The target was the ribosomal processing cysteine protease Prp from Acetoanaerobium: MVKIVLKFKKNDINGVEISGHANSSEYGQDIVCASISGITQTILLGLIDILDGNIEYKIESGYLYFKLPDDLEPSMLEKVQVLTNTLRLGLDNIKENYSDYIYIRKEEV

The starting binder was a nanobody of 122 residues: QVQLVESGGALVQPGGSLRLSCAASGFISDNTLMRWYRQAPGKEREWVAGIIVPFDYTSYEDSVEGRFTISRDDARNTVYLQMNSLKPEDTAVYYCTKRDGRVQGEPSPKYWGQGTQVTVSS

Predicted starting complex, target first:
């Protein structure tokens, strides 16, 4: 099972934490892990680039985490929100099609 | 405190090659963005290339893509810029930058080197 924690500030994603492990007995989970990793890493690469590295993040085997800065200028926040809204749509779409393999928790920060 | 030292700048003929080095005095950790910038006389500083660690995702400004390659050597805490097919318009002072990701919400400084001069002239 892949566990996803979406951290919200008002109605916007402020951070993401993804954890899970491969289980060789569950074929569908391998596909879901790859899909989530691909989407989430792509969005994180974009965030690191536009924020000039000024973001908190961590990537290791079976774990991905990032947290947006609290002090973004409005024009930068708008660009960031395009990326994080895209991530949210992608994760929701995967959950809709693979709900048995994904747990999503939403937290207000 | 991190210091960045660029080296390898030189005078070369058009079509030549150079490799710039950016040695960091500190450890290049995971979650680090390294970039190269350049500034020609009388012009604004412009971004040239970048690498994101640990992804090793590389990116390039359009006019250098296919000619320049950014890479790293973790054992030497060094980032390289291999510059091939050099043109007179590549003449500039080249700067290296380093920025680690935020830790516990706190920003990390962006470090700049002193620069190294590249001159492409016949």
């Amino acid at each position: 099972m892949v566990k996803i924690v979406l951290k919200f500030k008002k109605n916007d994603i402020n951070g993401v934490e993804i954890s899970g492990h491969a289980n060789s007995s569950e074929y569908g989970q391998d596909i879901v892990c790859a899909s989530i990793s691909g989407i989430t890493q792509t969005i994180l690469l974009g965030l690191i680039d536009i924020l000039d590295g000024n973001i908190e993040y961590k990537i290791e085997s079976g774990y991905l985490y990032f947290k947006l800065p609290d002090d973004l200028e409005p024009s930068m926040l708008e660009k960031v929100q395009v990326l994080t809204n895209t991530l949210r749509l992608g994760l929701d779409n995967i959950k809709e099609n693979y709900s048995d393999y994904i747990y999503i928790r939403k937290e207000e920060v | 405190q991190v210091q960045l030292v660029e080296s390898g700048g030189a005078l070369v003929q058009p079509g030549g090659s150079l490799r710039l080095s950016c040695a960091a005095s500190g450890f290049i950790s995971d979650n680090t963005l390294m970039r190269w910038y350049r500034q020609a006389p009388g012009k604004e500083r412009e971004w040239v290339a970048g690498i994101i660690v640990p992804f090793d995702y590389t990116s390039y400004e359009d006019s250098v893509e296919g000619r320049f390659t950014i890479s790293r050597d973790d054992a030497r805490n060094t980032v390289y810029l291999q510059m091939n097919s050099l043109k007179p318009e590549d003449t500039a002072v080249y700067y290296c930058t380093k920025r680690d990701g935020r830790v516990q919400g706190e920003p990390s400084p962006k470090y700049w080197g002193q620069g190294t001069q590249v001159t492409v002239s016949s």

Numbering runs sequentially along each chain and follows no antibody scheme. The site comprised a target helix bearing Gln41, Leu44, Leu45, Ile48 and Asp49, a loop from Asp52 to Ile55, and a strand from Glu56 to Ile59, with Pro69 and Asp71 nearby. The binder's CDR2 lay against the hydrophobic face of the helix, CDR1 reached from the end of the helix to the strand, and CDR3 followed the loop. Both chains have a tyrosine at position 57. All structures and changes in binding described here were computed, not measured.

## Step 1: Arg35Pro and Phe55Tyr

The Arg35Pro/Phe55Tyr mutant was predicted to bind far less avidly than the starting design. Binder Arg35 had formed salt bridges with target Asp49 and Asp52, while Phe55 had rested on target Gln41, Leu44, Leu45 and Ile59. The mutant could not be placed reliably on the target. Proline removes the charge and may distort the backbone, and tyrosine brings a hydroxyl to a mostly apolar patch, so either could have been responsible.

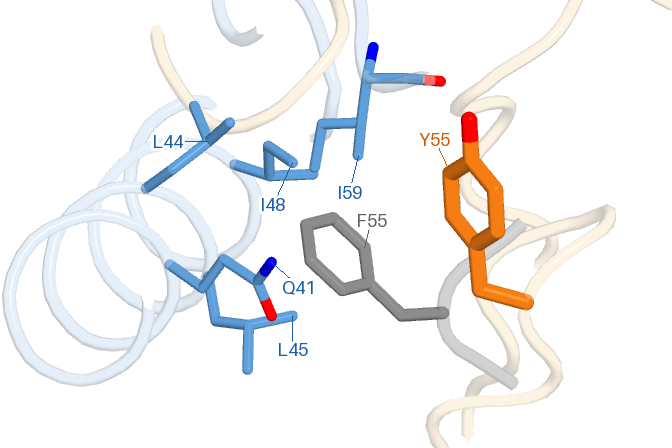
Phe55Tyr overlaid on the earlier pose, with the old side chain gray, the new one orange, and target Gln41, Leu44, Leu45, Ile48 and Ile59 blue. Each close-up shows one of several predicted models, with close polar atoms joined by dashes; only those that persist from model to model count as bonds in the text.

## Step 2: Gly101Ala

The Gly101Ala variant was expected to bind more tightly than the starting design, and it became the running best. In CDR3, Gly101 had only grazed target Gly53, Ile55 and Tyr57, whereas alanine packed against that tyrosine. Binder Asn31 also gained a hydrogen bond to the backbone of target Ile59. The methyl group probably filled a small gap, and it may have stiffened the loop.

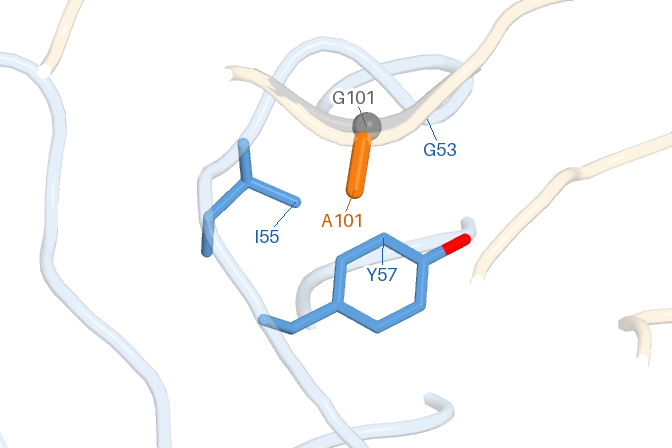
Gly101Ala beside target Gly53, Ile55 and Tyr57.

## Step 3: Arg99His

Arg99His greatly weakened predicted binding and was dropped. Arg99, in CDR3, had held target Asp52 by both a salt bridge and a hydrogen bond to its backbone, while lying across Gly53 and Asn54. Histidine kept only the Asn54 contact, and the bond from binder Asn31 to target Ile59 disappeared. Shorter and mostly neutral, histidine presumably lacked both the reach and the charge.

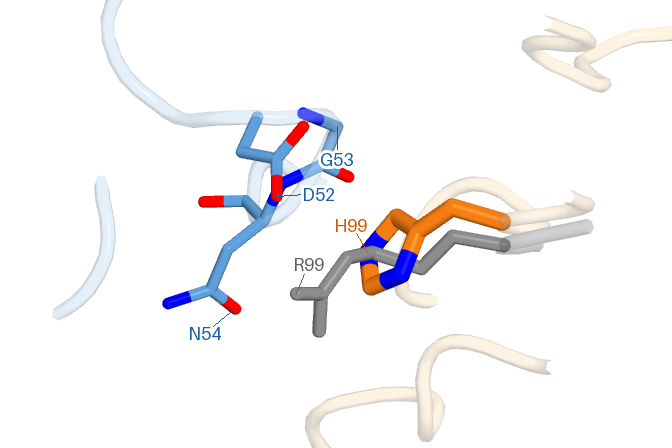
Arg99His with target Asp52, Gly53 and Asn54.

## Step 4: Tyr57Arg and Ala101Ile

Modelling indicated that Tyr57Arg with Ala101Ile weakened the interface severely, and neither was kept. The binder's Tyr57, in CDR2, had touched target Leu45, and Ala101 had touched the target's Tyr57. No dependable pose emerged for the variant. Isoleucine may have overfilled a space suited to a methyl group, or arginine may have been a poor neighbour for leucine.

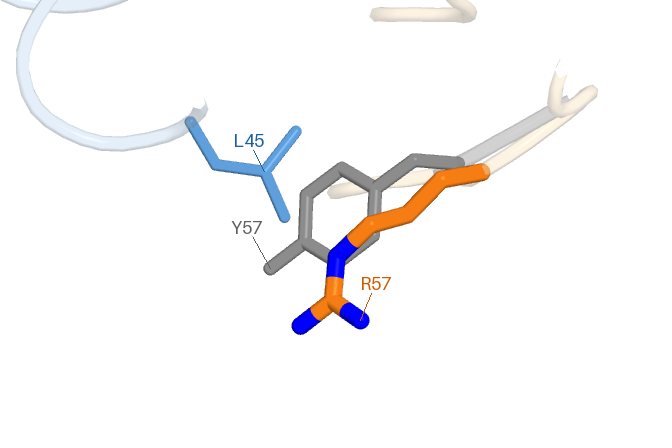
Binder Tyr57Arg overlaid on the earlier pose, near target Leu45.

## Step 5: Tyr57Ala and Ser108Leu

The Tyr57Ala/Ser108Leu variant bound far worse in the prediction, so the running best stood. Alanine removed the ring that had covered target Leu45, and leucine replaced a CDR3 serine whose backbone had hydrogen-bonded to target Asn54. With the new complex too uncertain to interpret, the loss could not be assigned to either change.

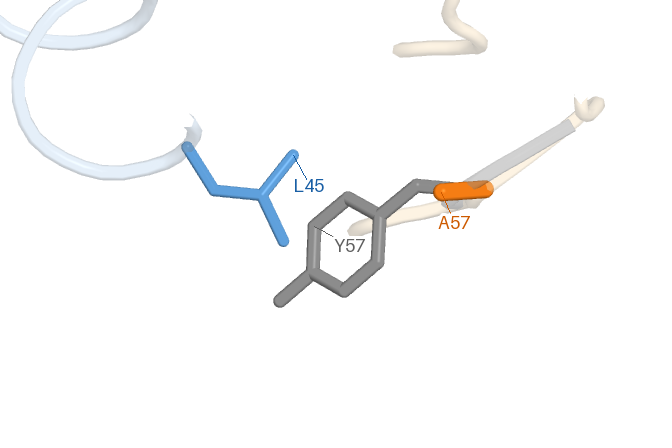
Binder Tyr57Ala superimposed on the earlier pose, beside target Leu45.

## Step 6: Tyr57Asp and Asp100Glu

Against the running best, Tyr57Asp with Asp100Glu was predicted to leave binding about the same, and the pair was not carried forward. Binder Asp57 still contacted target Leu45, Glu100 brushed target Gly53 as the aspartate had, and binder Arg35 added packing against target Asp52. An aromatic ring at binder position 57 thus seemed dispensable. That casts some suspicion on Ala101Ile and Ser108Leu in the preceding steps, though neither was tested alone.

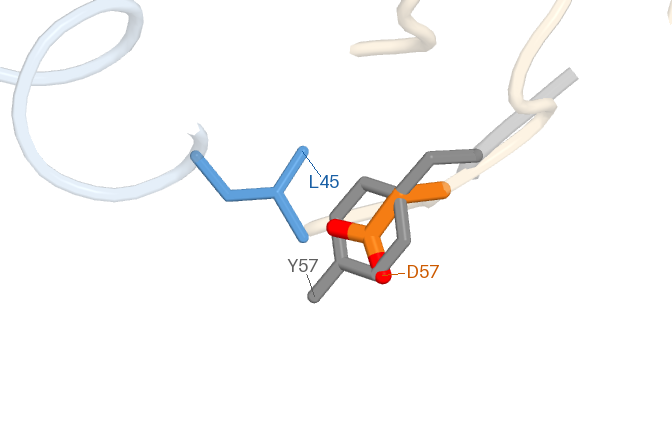
Binder Tyr57Asp next to target Leu45.

## Step 7: Arg99Asn and Gly105Lys

The Arg99Asn/Gly105Lys mutant was computed to bind far less avidly than the running best. Asn99 retained the hydrogen bond to the backbone of target Asp52 but lost the salt bridge and the packing. Lys105 gave up the glycine's backbone bond to target Glu56 and scarcely reached Asn54. The whole binder shifted, gaining a few contacts but losing others, including the salt bridge from its Arg35 to target Asp49. Either change might have caused the shift.

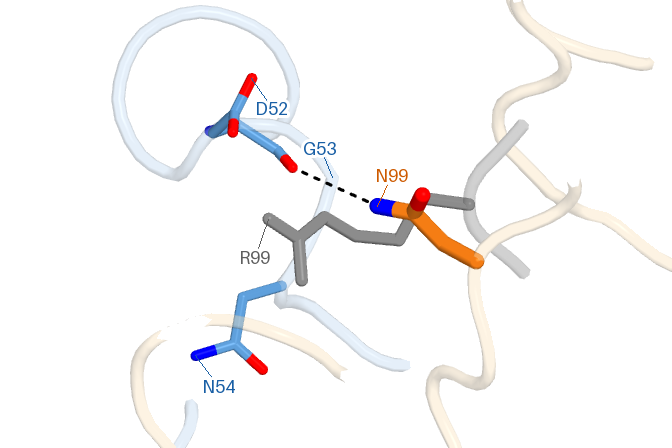
Arg99Asn with target Asp52, Gly53 and Asn54.

## Step 8: Arg102Tyr

The Arg102Tyr variant was expected to bind much less tightly than the running best. Arg102 had tied CDR3 to the target through hydrogen bonds to Asn54, a main-chain pairing with Ile55, a salt bridge with Asp71, and packing that extended to Pro69. Tyrosine merely leaned on Ile55 and Glu56. A new hydrogen bond from binder Tyr37 to target Asp52 evidently did not compensate. The position appeared to need arginine's combination of a long stem and a charged, hydrogen-bonding tip.

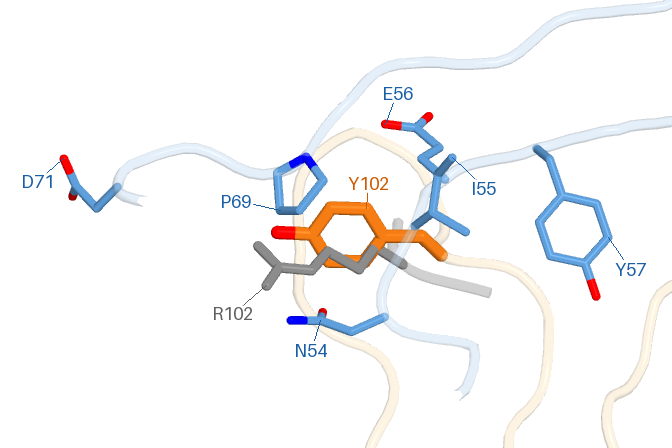
Arg102Tyr among target Asn54, Ile55, Glu56, Tyr57, Pro69 and Asp71.

## Step 9: Arg99Lys

Arg99Lys sharply weakened computed binding, and arginine stayed. Lysine still lay across target Gly53 and Asn54 but made neither the salt bridge nor the hydrogen bond with Asp52. Binder Asn31, Arg102 and Ser108 each lost a hydrogen bond too. Positive charge alone was therefore insufficient, probably because arginine's broad guanidinium group can engage a carboxylate and a backbone carbonyl together more readily than a single amine can.

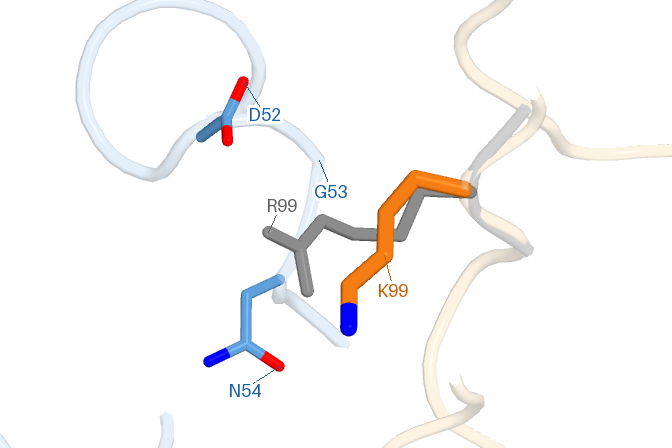
Arg99Lys beside target Asp52, Gly53 and Asn54.

## Step 10: Leu33Val and Asp100Tyr

In the model, Leu33Val with Asp100Tyr strengthened the interface, and both joined Ala101 in the running best. In CDR1, Val33 kept the leucine's contact with target Gly53 but not with Asp52, while Tyr100, like the aspartate, hardly met Gly53. Binder Ile52 gained packing on target Asp49, whereas binder Asn31 lost its bond to Ile59 and binder Lys110 its packing on Asp52. These contacts do not readily explain the gain. Removing a negative charge near an acidic surface is one possibility.

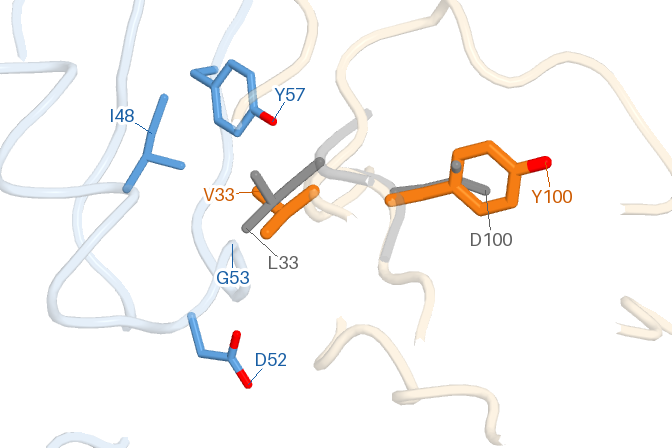
Leu33Val and Asp100Tyr with target Ile48, Asp52, Gly53 and Tyr57.

## Step 11: Asn31Lys and Pro54Val

The Asn31Lys/Pro54Val variant bound better, by prediction, and became the running best. Binder Asn31 had by then only packed on target Tyr57, whereas Lys31 made hydrogen bonds with it involving the backbone, as did the neighbouring Asp30. In CDR2, Val54 kept the proline's contact with target Ile59 and added target Tyr57, although binder Ile52 moved off Leu45. Both changes plausibly improved the fit along the strand, and their contributions could not be separated.

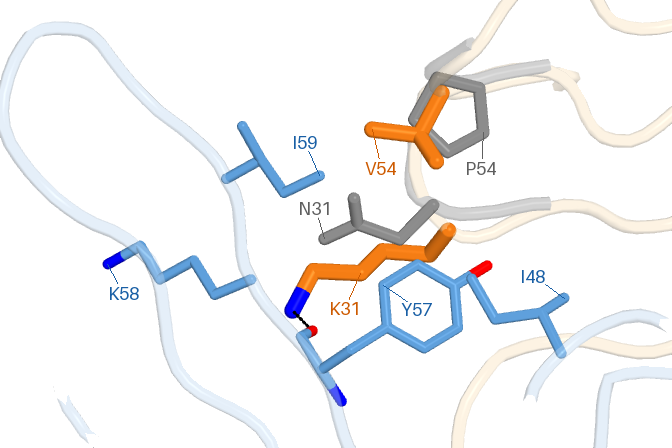
Pro54Val and Asn31Lys with target Ile48, Tyr57, Lys58 and Ile59.

## Step 12: Lys31Asp and Thr32Ser

Lys31Asp with Thr32Ser was predicted to leave the binder about level with the running best, and the pair was not adopted. Asp31 kept a backbone hydrogen bond to target Tyr57 and exchanged the other bond for packing, while binder Asp30 lost its own bond. Ser32, like threonine, only skimmed that tyrosine. Tolerance of a charge reversal suggested that position 31 worked mainly through its backbone.

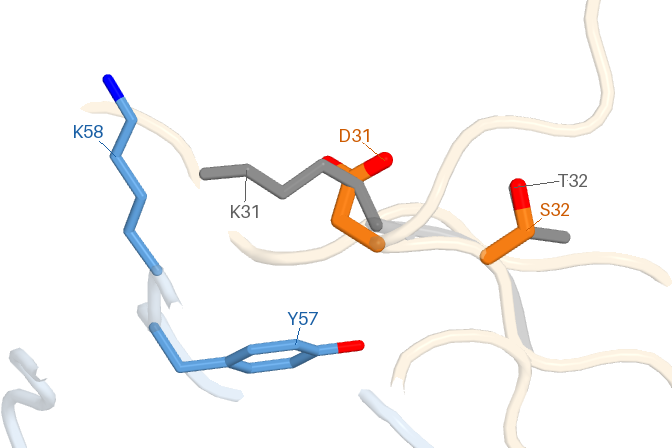
Lys31Asp and Thr32Ser near target Tyr57 and Lys58.

## Step 13: Val54Phe and Arg99Tyr

The Val54Phe/Arg99Tyr mutant was expected to bind far less avidly than the running best, and it gave no trustworthy pose. Losing the arginine's hold on target Asp52 could have sufficed, judging from the single changes at position 99. Phenylalanine may also have crowded target Tyr57 and Ile59, where valine had fitted.

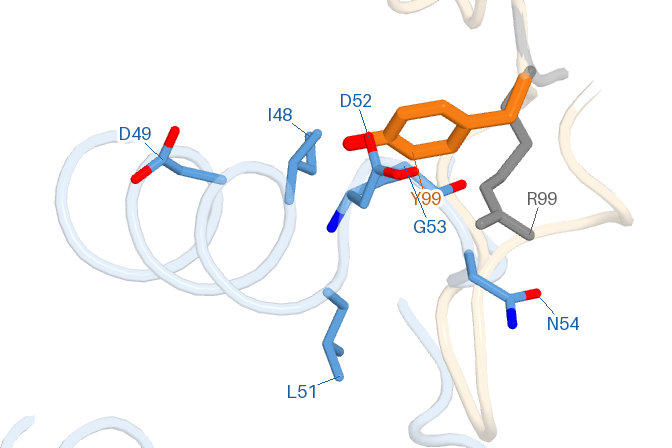
Arg99Tyr overlaid on the earlier pose, with target Asp49, Asp52, Gly53 and Asn54.

## Step 14: Arg99His and Gly105Tyr

The Arg99His/Gly105Tyr variant was modelled as binding much less tightly than the running best. This time histidine hydrogen-bonded to target Asp52 and packed against it, still without a salt bridge. Tyr105 spread over target Leu51, Asn54, Pro69 and Leu72 but lost the glycine's backbone bond to Glu56, and binder Arg102 lost its main-chain pairing with target Ile55. The added packing apparently could not replace these polar contacts.

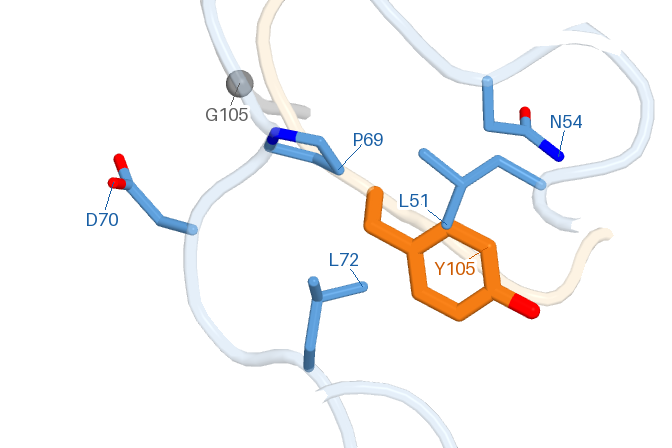
Gly105Tyr with the old binder laid onto the new pose, near target Leu51, Asn54, Pro69, Asp70 and Leu72.

## Step 15: Gly105Ser and Ser108Pro

The Gly105Ser/Ser108Pro variant bound worse in the calculation and was set aside. Both positions lost their backbone hydrogen bonds, to target Glu56 and Asn54 respectively. Ser105 made only a glancing contact with target Asp71, Pro108 rested on Asn54, and binder Arg99 lost its packing on the loop. Proline has no amide hydrogen and serine is less flexible than glycine, so either might have altered the path of CDR3.

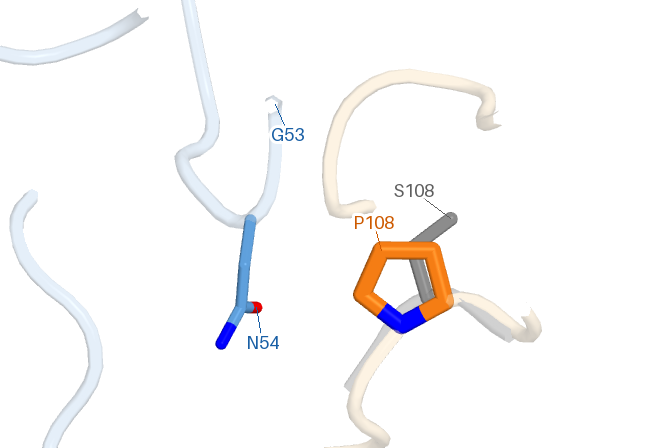
Ser108Pro beside target Gly53 and Asn54.

## Step 16: Val33Ser

Val33Ser weakened predicted binding drastically, leaving the running best in place. Valine had sat against target Gly53, and the serine variant could not be positioned with confidence. Since both leucine and valine supported a defined complex, this spot probably needed an apolar side chain to cover the glycine.

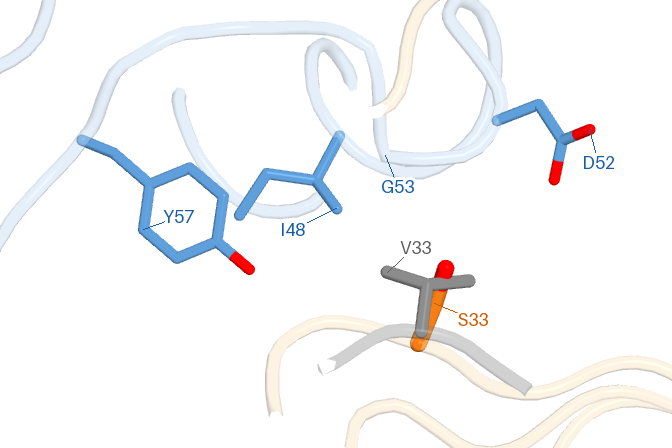
Val33Ser superimposed on the earlier pose, with target Ile48, Asp52, Gly53 and Tyr57.

## The overall best

The design from step 11 ranked highest and was predicted to bind far better than the start. It carried Asn31Lys, Leu33Val, Pro54Val, Asp100Tyr and Gly101Ala: QVQLVESGGALVQPGGSLRLSCAASGFISDKTVMRWYRQAPGKEREWVAGIIVVFDYTSYEDSVEGRFTISRDDARNTVYLQMNSLKPEDTAVYYCTKRYARVQGEPSPKYWGQGTQVTVSS

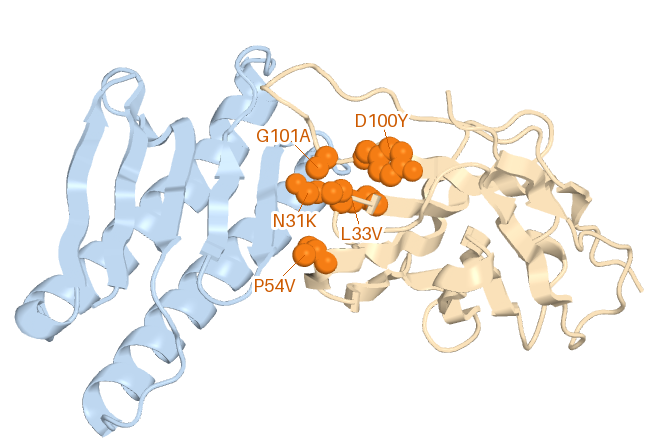
The whole final complex, with the target pale blue, the binder pale orange, and side chains that differ from the start as orange spheres.

## What this target wants

The predictions favored arginines facing the target's aspartates. The evidence was firmest for binder Arg99 at target Asp52, where even lysine fell far short, followed by Arg102 at target Asn54 and Asp71. Binder Arg35 bridged target Asp49 and Asp52, although it was never changed alone.

Around these charges, the favored binder had compact apolar side chains: valine at 33 over target Gly53, alanine at 101 against target Tyr57, and valine at 54 on target Tyr57 and Ile59. Its Ile52 and Phe55 covered the helix. Binder positions 31, 32, 57 and 100 accepted some variation.

The predictions argued against replacing those arginines or putting a small polar residue at 33. Less certainly, because the changes came in pairs, they also disfavored bulk at 101 and substitutions at binder Gly105 and Ser108, whose backbones hydrogen-bonded to target Glu56 and Asn54.